# Editing a minibinder against a Neisseria DUF5071 domain-containing protein

Target: MFKDELNEFIRLISDPESELDEWYLSDFKDEHIWKMQSYEAFSCLREAVPYLFAYPRYGYELLEIISALKETSDTTELFYEPGIVPLLIDLYKEDSYLINMVKRIFNCRYGKLSLSG

Starting binder: MSVLEQLKLFQERVFERMEAASLTKGDVADLRARLNRMIADSKSPEAIKILELIRESVTRAGKQNLNKKEIRGFYGRVLFLSRRVKRAVKRAQ

This is the structural model for those sequences.
């Protein structure tokens, strides 16, 4: 269900012919994420993490989606294999903004930078 | 300076303004100047179309009395489109 919506999201943002305005990502969160029950969001969160490796080109959008799912899940539970954090840092090493997002979302020691927000 | 380098500097400025929740007339003028330069320098019709959309969004936001939450939301939308510009420029290479 959410996996189908996430696959369609990727299809649209990867299509140079799609006419997406500035609201598309926030509308996706409003329609499919903010309304979820916490248990549903946690399940979807676990499903979404592998997309970061499958679609590294769309890291910003996927990290925004994962962040929204984490917030909605209201979880303190581990939703990823611990070993993936170094891999994500290497994956996005040339993009400090994405690195900061990873640190914030995956609760790693290098992610403290965003706490002042 | 390449369009990709200009885009990186633009994104850094957007991030700074988002953290400050600041969208003054000076901020609007600065963002528009950077966008106009990238539009002028870009050889990608796809990138130009998206840059023009960002410029329209910046102009519209500057005419509104946005509160801090709305300003941060606006900058998030700019960042979304800016990532699409980056991919469009790379596709043209």
């Amino acid at each position: 269900m959410f996996k189908d919506e996430l696959n369609e999201f990727i299809r649209l943002i990867s299509d140079p012919e799609s006419e997406l305005d500035e609201w598309y990502l926030s509308d996706f969160k409003d329609e499919h994420i903010w309304k979820m029950q916490s248990y549903e969001a946690f399940s979807c969160l676990r499903e979404a993490v592998p997309y970061l490796f499958a679609y590294p080109r769309y890291g910003y959008e996927l990290l925004e989606i994962i962040s929204a799912l984490k917030e909605t899940s209201d979880t303190t539970e581990l939703f990823y294999e611990p070993g993936i954090v170094p891999l994500l840092i290497d994956l996005y090493k040339e993009d400090s903004y994405l690195i900061n997002m990873v640190k914030r979302i995956f609760n790693c020691r290098y992610g403290k930078l965003s706490l002042s927000g | 300076m390449s369009v990709l380098e200009q885009l990186k500097l633009f994104q850094e400025r957007v991030f700074e303004r988002m953290e400050a929740a600041s969208l003054t007339k000076g901020d609007v003028a600065d963002l528009r100047a950077r966008l106009n330069r990238m539009i002028a320098d870009s050889k990608s019709p796809e990138a130009i179309k998206i840059l023009e959309l960002i410029r329209e969004s910046v102009t519209r936001a500057g005419k509104q009395n946005l509160n801090k939450k709305e300003i941060r939301g606006f900058y998030g939308r700019v960042l979304f489109l800016s990532r699409r510009v980056k991919r469009a420029v790379k596709r043209a290479q």

All structures and binding effects here are computed predictions, with no experimental measurements behind them.

## Step 1: Glu46 to Val, Phe80 to Asp

The binder's Glu46 grazes target Pro16, while Phe80, on helix 4, nestles among target Ile13, Glu22, Tyr24, Leu25 and Glu61. With Val46 and Asp80, does predicted binding rise, fall or hold?

It falls sharply, and no reliable complex emerges. Putting a carboxylate beside two target glutamates is a likely cause, though this step does not separate the edits.

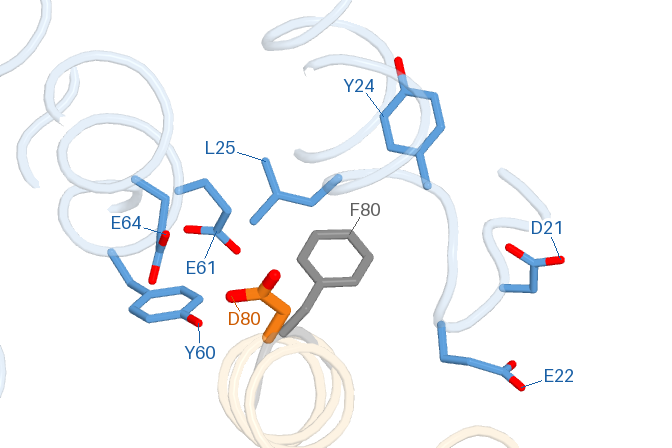
Phe80 to Asp, overlaid on the earlier pose, with the old side chain gray, the new one orange, and target residues including Glu22, Tyr24 and Glu61 blue. Only one of the repeated predictions is pictured each time, with dashes for its possible hydrogen bonds; the text goes by what most predictions agree on, which may be fewer bonds.

## Step 2: Arg84 to Gln

The binder's Arg84 hydrogen-bonds to target Ser18 and rests against Leu20. Suppose it were glutamine: would predicted binding be poorer?

Yes, much poorer, with no dependable placement. The shorter, neutral side chain probably cannot hold this target loop.

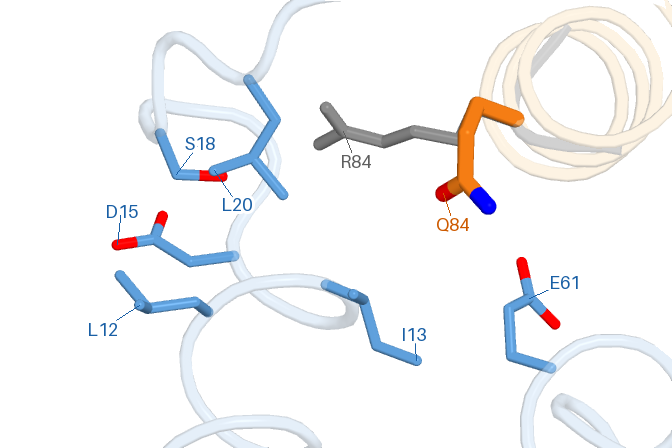
Arg84 to Gln, overlaid on the earlier pose near target Ser18 and Leu20.

## Step 3: Arg77 to Ala, Leu81 to Asp

Both binder residues touch target Glu22, and Arg77 also meets target Trp23. Is the Ala77, Asp81 variant predicted to bind more poorly than the start?

Yes, far more poorly, and its position is uncertain. Lost contact with Trp23 and a new negative charge beside Glu22 could each contribute.

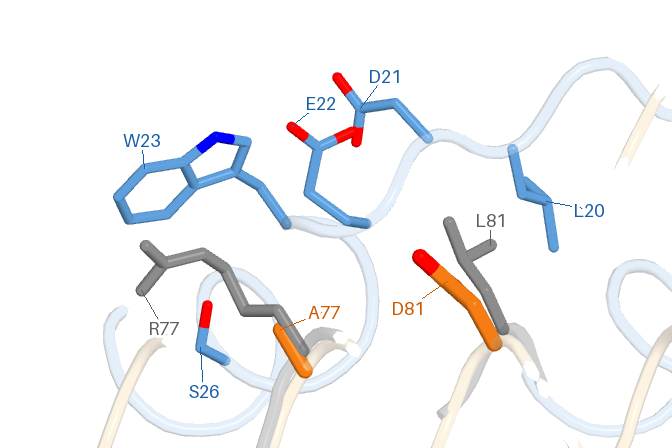
Arg77 to Ala and Leu81 to Asp, overlaid on the earlier pose near target Glu22 and Trp23.

## Step 4: Arg77 to Tyr

Only the binder's Arg77, lying against target Glu22 and Trp23, changes here. Does tyrosine increase predicted binding, decrease it or leave it unchanged?

It decreases it greatly, leaving no convincing complex. A rigid, neutral ring seems a poor substitute for a flexible cation beside an acid and a tryptophan.

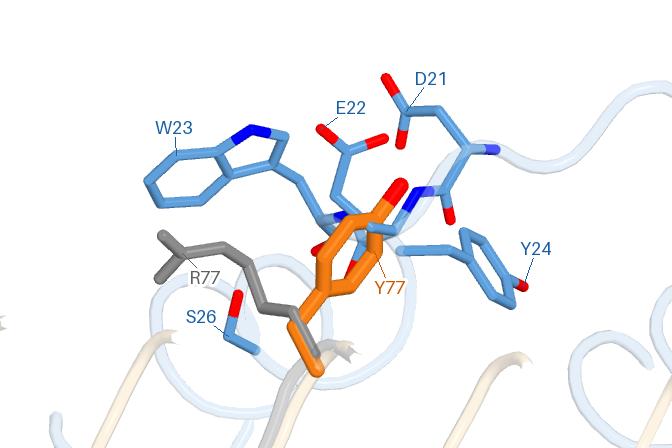
Arg77 to Tyr, overlaid on the earlier pose near target Glu22 and Trp23.

## Step 5: Ser57 to Arg, Leu81 to Tyr, Arg87 to Leu

The binder's Ser57 brushes target Glu22, which binder Leu81 also contacts. Binder Arg87 lies against target Arg57 and Tyr58 and forms a salt bridge with Glu61. With all three edits, would predicted binding suffer?

Yes, severely, and the binder cannot be placed reliably. Leucine cannot keep the salt bridge, but crowding from the two larger residues may also matter.

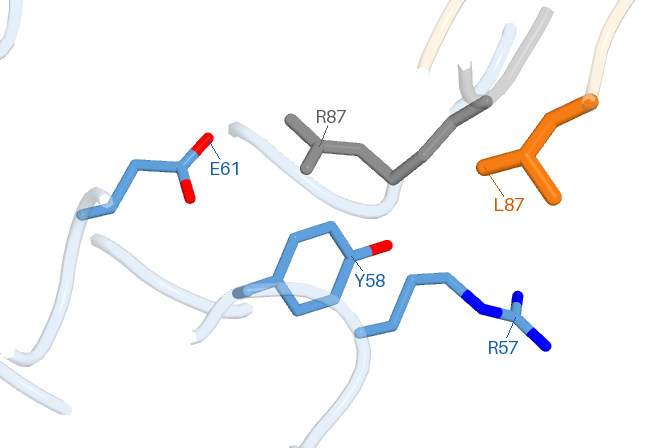
Arg87 to Leu beside target Arg57, Tyr58 and Glu61.

## Step 6: Arg83 to Ile

The binder's Arg83 leans on target Tyr60 and pairs with Asp95. Is the isoleucine variant a poorer predicted binder than the start?

Yes, poorer. Ile83 still meets Tyr60, but the salt bridge goes, as do contacts from binder Phe80 to target Ile13 and binder Arg87 to target Arg57. Position 83 seems to need a polar group as well as bulk.

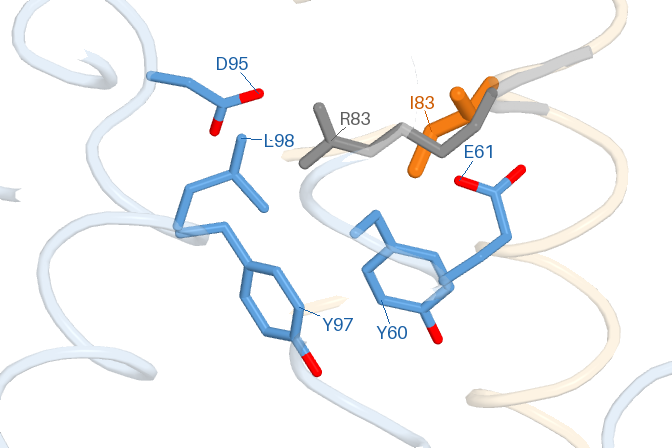
Arg83 to Ile beside target Tyr60 and Asp95.

## Step 7: Arg91 to Val

Near the end of helix 4, the binder's Arg91 rests on target Pro16. Is predicted binding with valine higher, lower or the same?

Much lower. Val91 makes no lasting target contact, presumably being too short, though that alone hardly explains so large a drop.

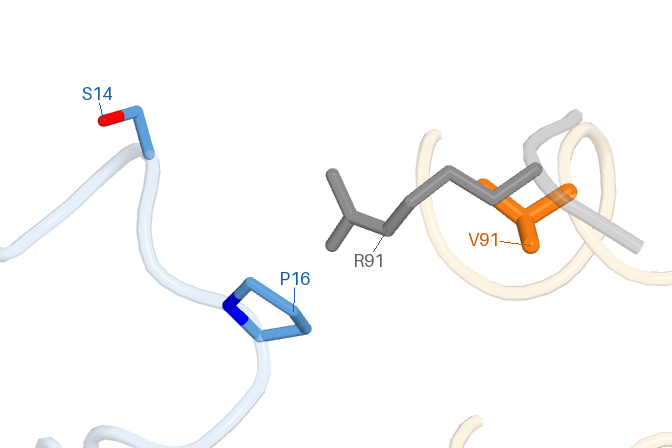
Arg91 to Val near target Ser14 and Pro16.

## Step 8: Phe80 to Tyr, Arg87 to Trp, Arg91 to Met

These binder residues meet the target around Tyr24, Glu61 and Pro16, respectively. Suppose all three edits were present: would modelled binding weaken?

Yes, greatly, with no trustworthy arrangement. Two positive charges vanish from beside an acidic surface and the added bulk may not fit, but no edit can be singled out.

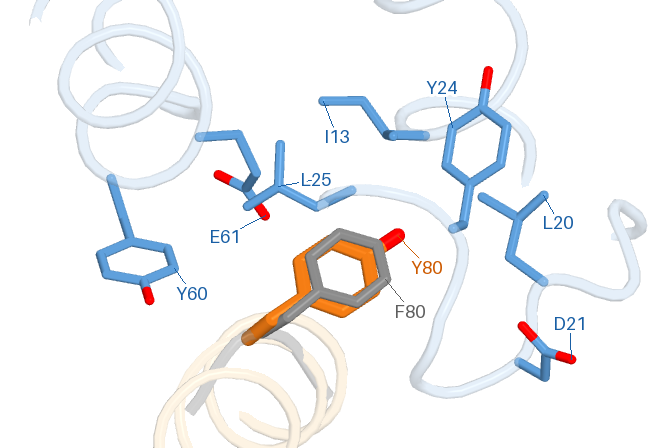
Phe80 to Tyr, overlaid on the earlier pose near target Tyr24, Leu25 and Glu61.

## Step 9: Arg87 to Glu

The binder's Arg87 pairs with target Glu61 and touches Arg57 and Tyr58. Is the glutamate variant expected to bind more poorly than the best design so far, still the start?

Yes, far more poorly, and its contacts are unresolved. Reversing the charge probably turns attraction to Glu61 into repulsion.

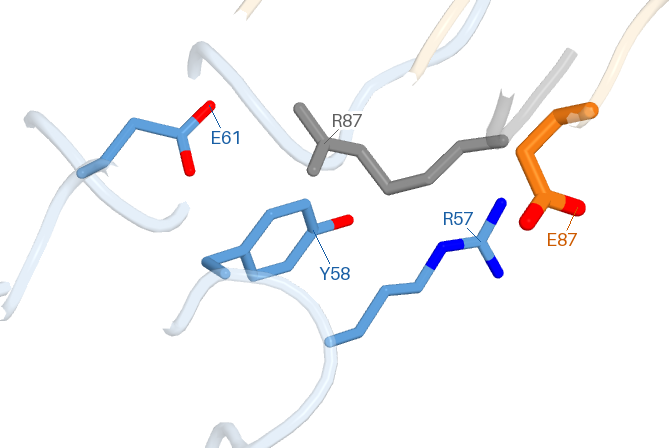
Arg87 to Glu beside target Arg57, Tyr58 and Glu61.

## Step 10: Arg87 to His, Lys90 to Glu

The binder's Arg87 bridges to target Glu61, while Lys90, a turn along, has no steady partner. With His87 and Glu90, does predicted binding rise, fall or hold?

It rises greatly, and both edits carry forward. His87 stays against target Arg57 and Tyr58 without the Glu61 bridge, while Glu90 pairs with Arg57. Binder Lys8 and Arg83 gain hydrogen bonds to the backbone of target Glu94 and Arg57, respectively, though binder Lys49 loses its bridge to target Glu19. Offering Arg57 an opposite charge plausibly helps, but the edits are not tested separately.

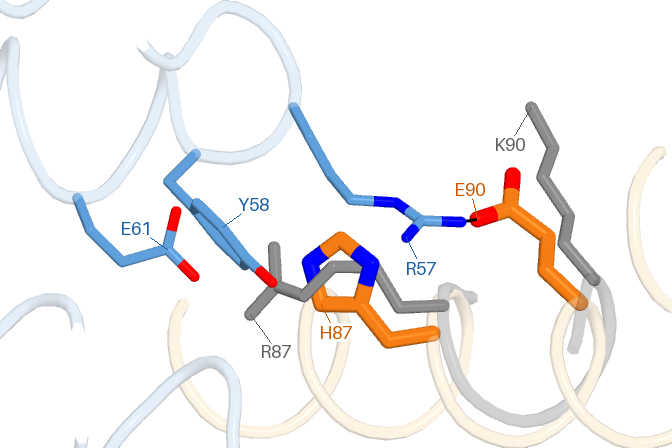
Arg87 to His and Lys90 to Glu beside target Arg57, Tyr58 and Glu61.

## Step 11: Ser57 to Leu, Arg83 to Lys

The binder's Ser57 skims target Glu22. Binder Arg83 now touches target Tyr60 and Glu61 and hydrogen-bonds to Tyr97 and the Arg57 backbone. Would Leu57 and Lys83 make a poorer predicted binder?

Yes, a much poorer one, with no reliable fit. Lysine keeps the charge but may miss arginine's spread of hydrogen bonds, or leucine may crowd Glu22.

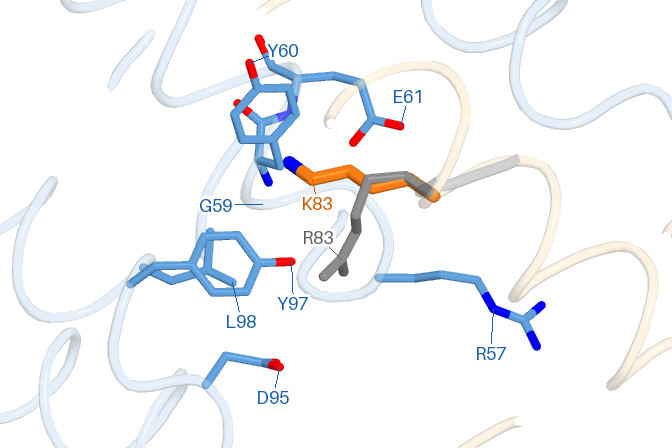
Arg83 to Lys, overlaid on the earlier pose near target Arg57, Tyr60 and Tyr97.

## Step 12: Glu46 to Val

The binder's Glu46, on helix 3, only just reaches target Pro16. Is the valine variant a poorer predicted binder than the best design so far?

No, a better one, and the edit stays. Val46 remains marginal, but binder Lys49 regains target Glu19, and binder Arg84 and His87 gain hydrogen bonds to the target's Ser18 backbone and Glu61, respectively. Removing a negative charge may ease the approach to this acidic loop. The result also points to Asp80 as the problem in step 1.

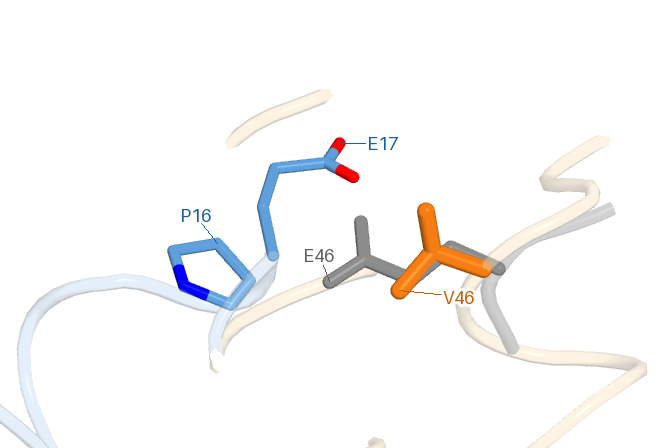
Glu46 to Val near target Pro16 and Glu17.

## Step 13: Arg91 to Asp

The binder's Arg91 still lies on target Pro16. Does aspartate increase predicted binding, decrease it or leave it unchanged?

It decreases it. Asp91 forms a salt bridge with target Arg57, but binder Lys8, Gln11 and Phe15 lose contacts with target Glu94, Tyr97 and Asn100, respectively. These losses, with that of Pro16, may outweigh the new bridge.

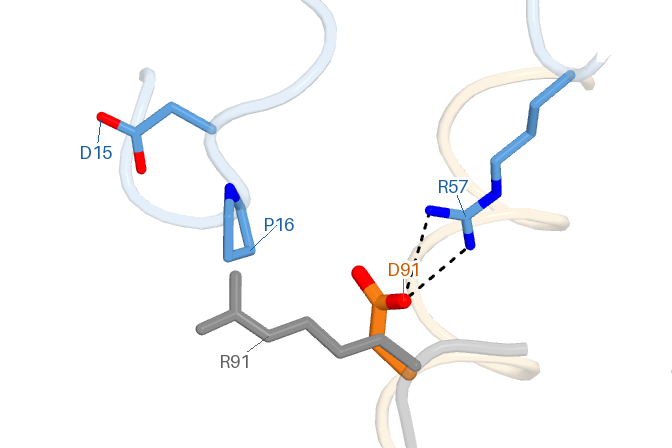
Arg91 to Asp near target Asp15, Pro16 and Arg57.

## Step 14: Arg77 to Asn, Phe80 to Val

The binder's Arg77 covers target Glu22 and Trp23, and its Phe80 sits against target Tyr24, Leu25 and their neighbours. Suppose both edits were present: would predicted binding be poorer?

Yes, by a wide margin, with no settled placement. Both replacements are smaller and probably leave this patch poorly filled.

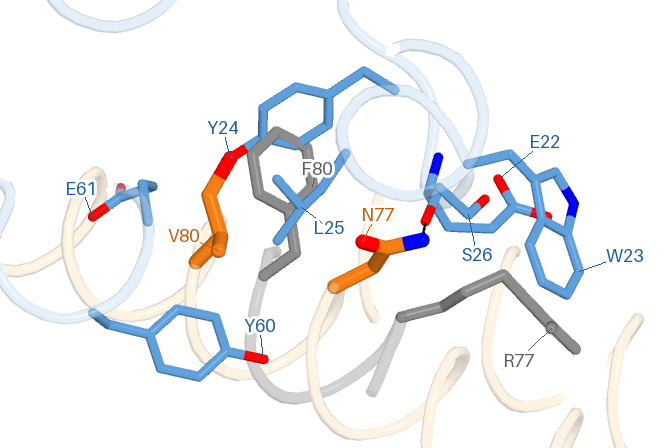
Phe80 to Val and Arg77 to Asn beside target Glu22, Trp23, Tyr24 and Leu25.

## Step 15: Arg77 to Tyr, Arg83 to Met

The binder's Arg77 meets target Glu22 and Trp23, while its Arg83 makes polar contacts with target Arg57, Asp95 and Tyr97. Is this double variant expected to bind more poorly than the best design so far?

Yes, much more poorly, and the complex is uncertain. Tyr77 is unfavorable alone in step 4, so methionine's share is unclear.

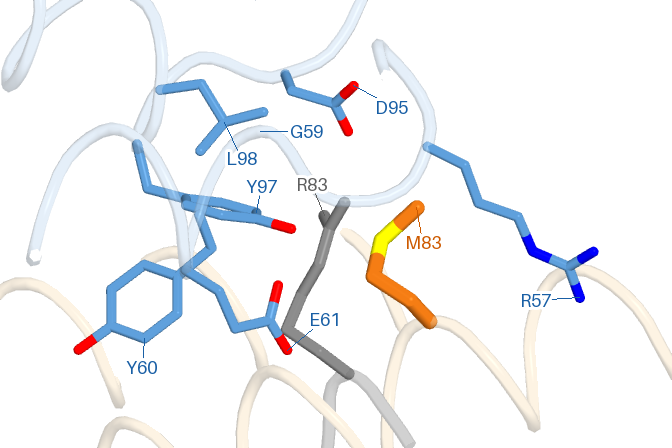
Arg83 to Met beside target Tyr60, Asp95 and Tyr97.

## Step 16: Arg83 to Tyr, Arg91 to Asp

The binder's Arg83 reaches target Arg57, Tyr60, Glu61, Asp95 and Tyr97, and its Arg91 touches target Pro16. With Tyr83 and Asp91, is predicted binding higher, lower or the same?

About the same, so the pair is not kept. Tyr83 lies against Tyr60 and hydrogen-bonds to Asp95, Asp91 pairs with Arg57, and binder Met18 and Leu79 gain contact with Tyr97. Since Asp91 alone is unfavorable, Tyr83 appears to compensate.

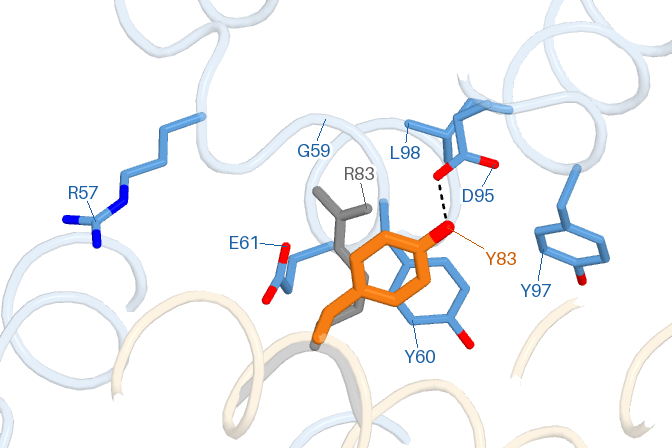
Arg83 to Tyr beside target Tyr60, Asp95 and Tyr97.

## Step 17: Glu19 to Asp, Arg77 to Leu

The binder's Glu19, on helix 1, pairs with target Arg104, and its Arg77 rests on target Glu22 and Trp23. Would Asp19 and Leu77 weaken modelled binding?

Yes, markedly, leaving no credible complex. Losing Arg77 again is a likely cause, though the shorter acid may also miss Arg104.

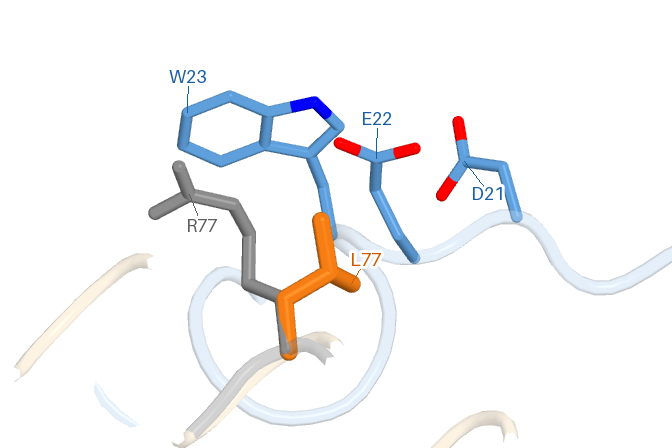
Arg77 to Leu, overlaid on the earlier pose near target Asp21, Glu22 and Trp23.

## Step 18: Glu19 to Asn, Arg77 to Gly, Arg84 to Gln

The binder's Glu19 and Arg77 have those same partners, while its Arg84 hydrogen-bonds to the backbone of target Ile13, Asp15 and Ser18. Is this triple variant a poorer predicted binder than the best design so far?

Yes, far poorer, with no dependable fit. Gln84 is costly alone in step 2, and glycine may also loosen the helix.

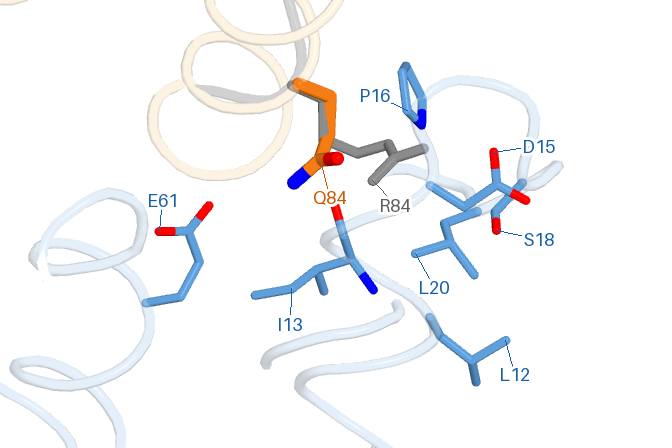
Arg84 to Gln, overlaid on the earlier pose near target Ile13, Asp15 and Ser18.

## Step 19: Phe15 to Val, Arg83 to Tyr, His87 to Arg

The binder's Phe15 touches target Tyr97, Asn100 and Met101. Its Arg83 pairs with target Asp95, and its His87 hydrogen-bonds to target Glu61. With all three edits, does predicted binding rise, fall or hold?

It rises, and all three stay. Val15 keeps only Tyr97. Tyr83 fits against target Tyr60 and Leu98 and hydrogen-bonds to Asp95, while Arg87 restores the Glu61 salt bridge and bonds to the target's Arg57 backbone. Binder Met18 and Leu79 gain Tyr97 as binder Lys8 and Gln11 lose polar contacts. The gains may outweigh the losses, but no edit earns sole credit.

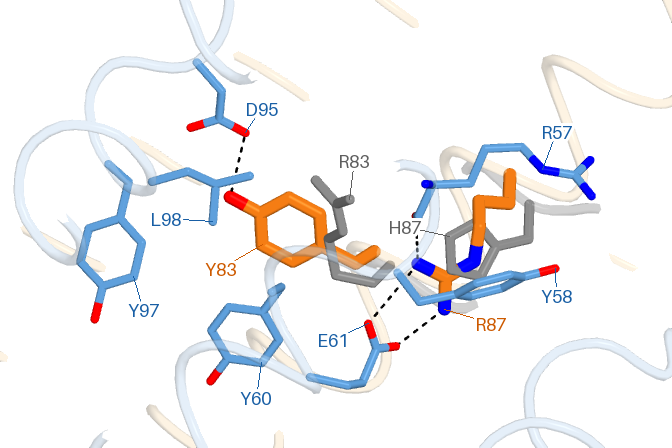
Arg83 to Tyr and His87 to Arg beside target Arg57, Tyr60, Glu61 and Asp95.

## What the target wants from a binder

The best design overall: MSVLEQLKLFQERVVERMEAASLTKGDVADLRARLNRMIADSKSPVAIKILELIRESVTRAGKQNLNKKEIRGFYGRVLFLSYRVKRAVERAQ

It differs from the start by Phe15 to Val, Glu46 to Val, Arg83 to Tyr and Lys90 to Glu. It is predicted to bind far better, through a confidently modelled interface.

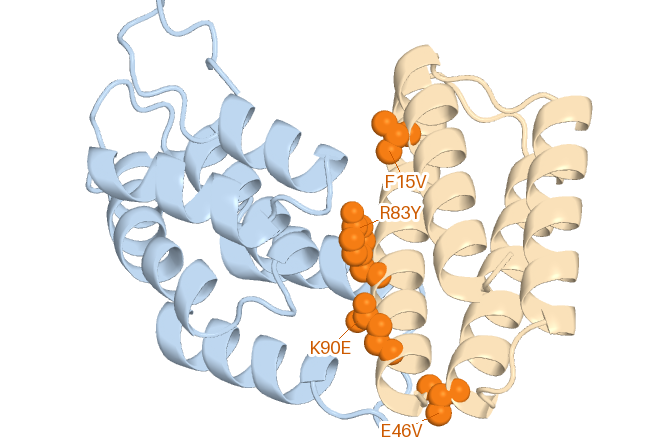
The final complex, with the target pale blue, the binder pale orange and side chains that differ from the start as orange spheres.

The predictions favor an interface carried by binder helix 4, with Phe80 against target Tyr24 and Leu25 and arginines facing the largely acidic surroundings. Binder Arg77 meets target Glu22 and Trp23, while Arg84, Arg87 and Arg91 meet target Leu20, Glu61 and Pro16, respectively. Histidine also serves at 87 alongside Glu90.

At binder position 83, they favor bulk combined with hydrogen bonding, as in tyrosine or arginine. At the edges, they prefer valine to glutamate at 46, and the leading designs carry glutamate at 90, though its own effect is untested.

They disfavor acids at binder positions 80 and 87, shorter side chains at 84 and 91, isoleucine at 83, and every tested variant lacking Arg77. A new salt bridge is no guarantee of better predicted binding when other contacts are lost with it.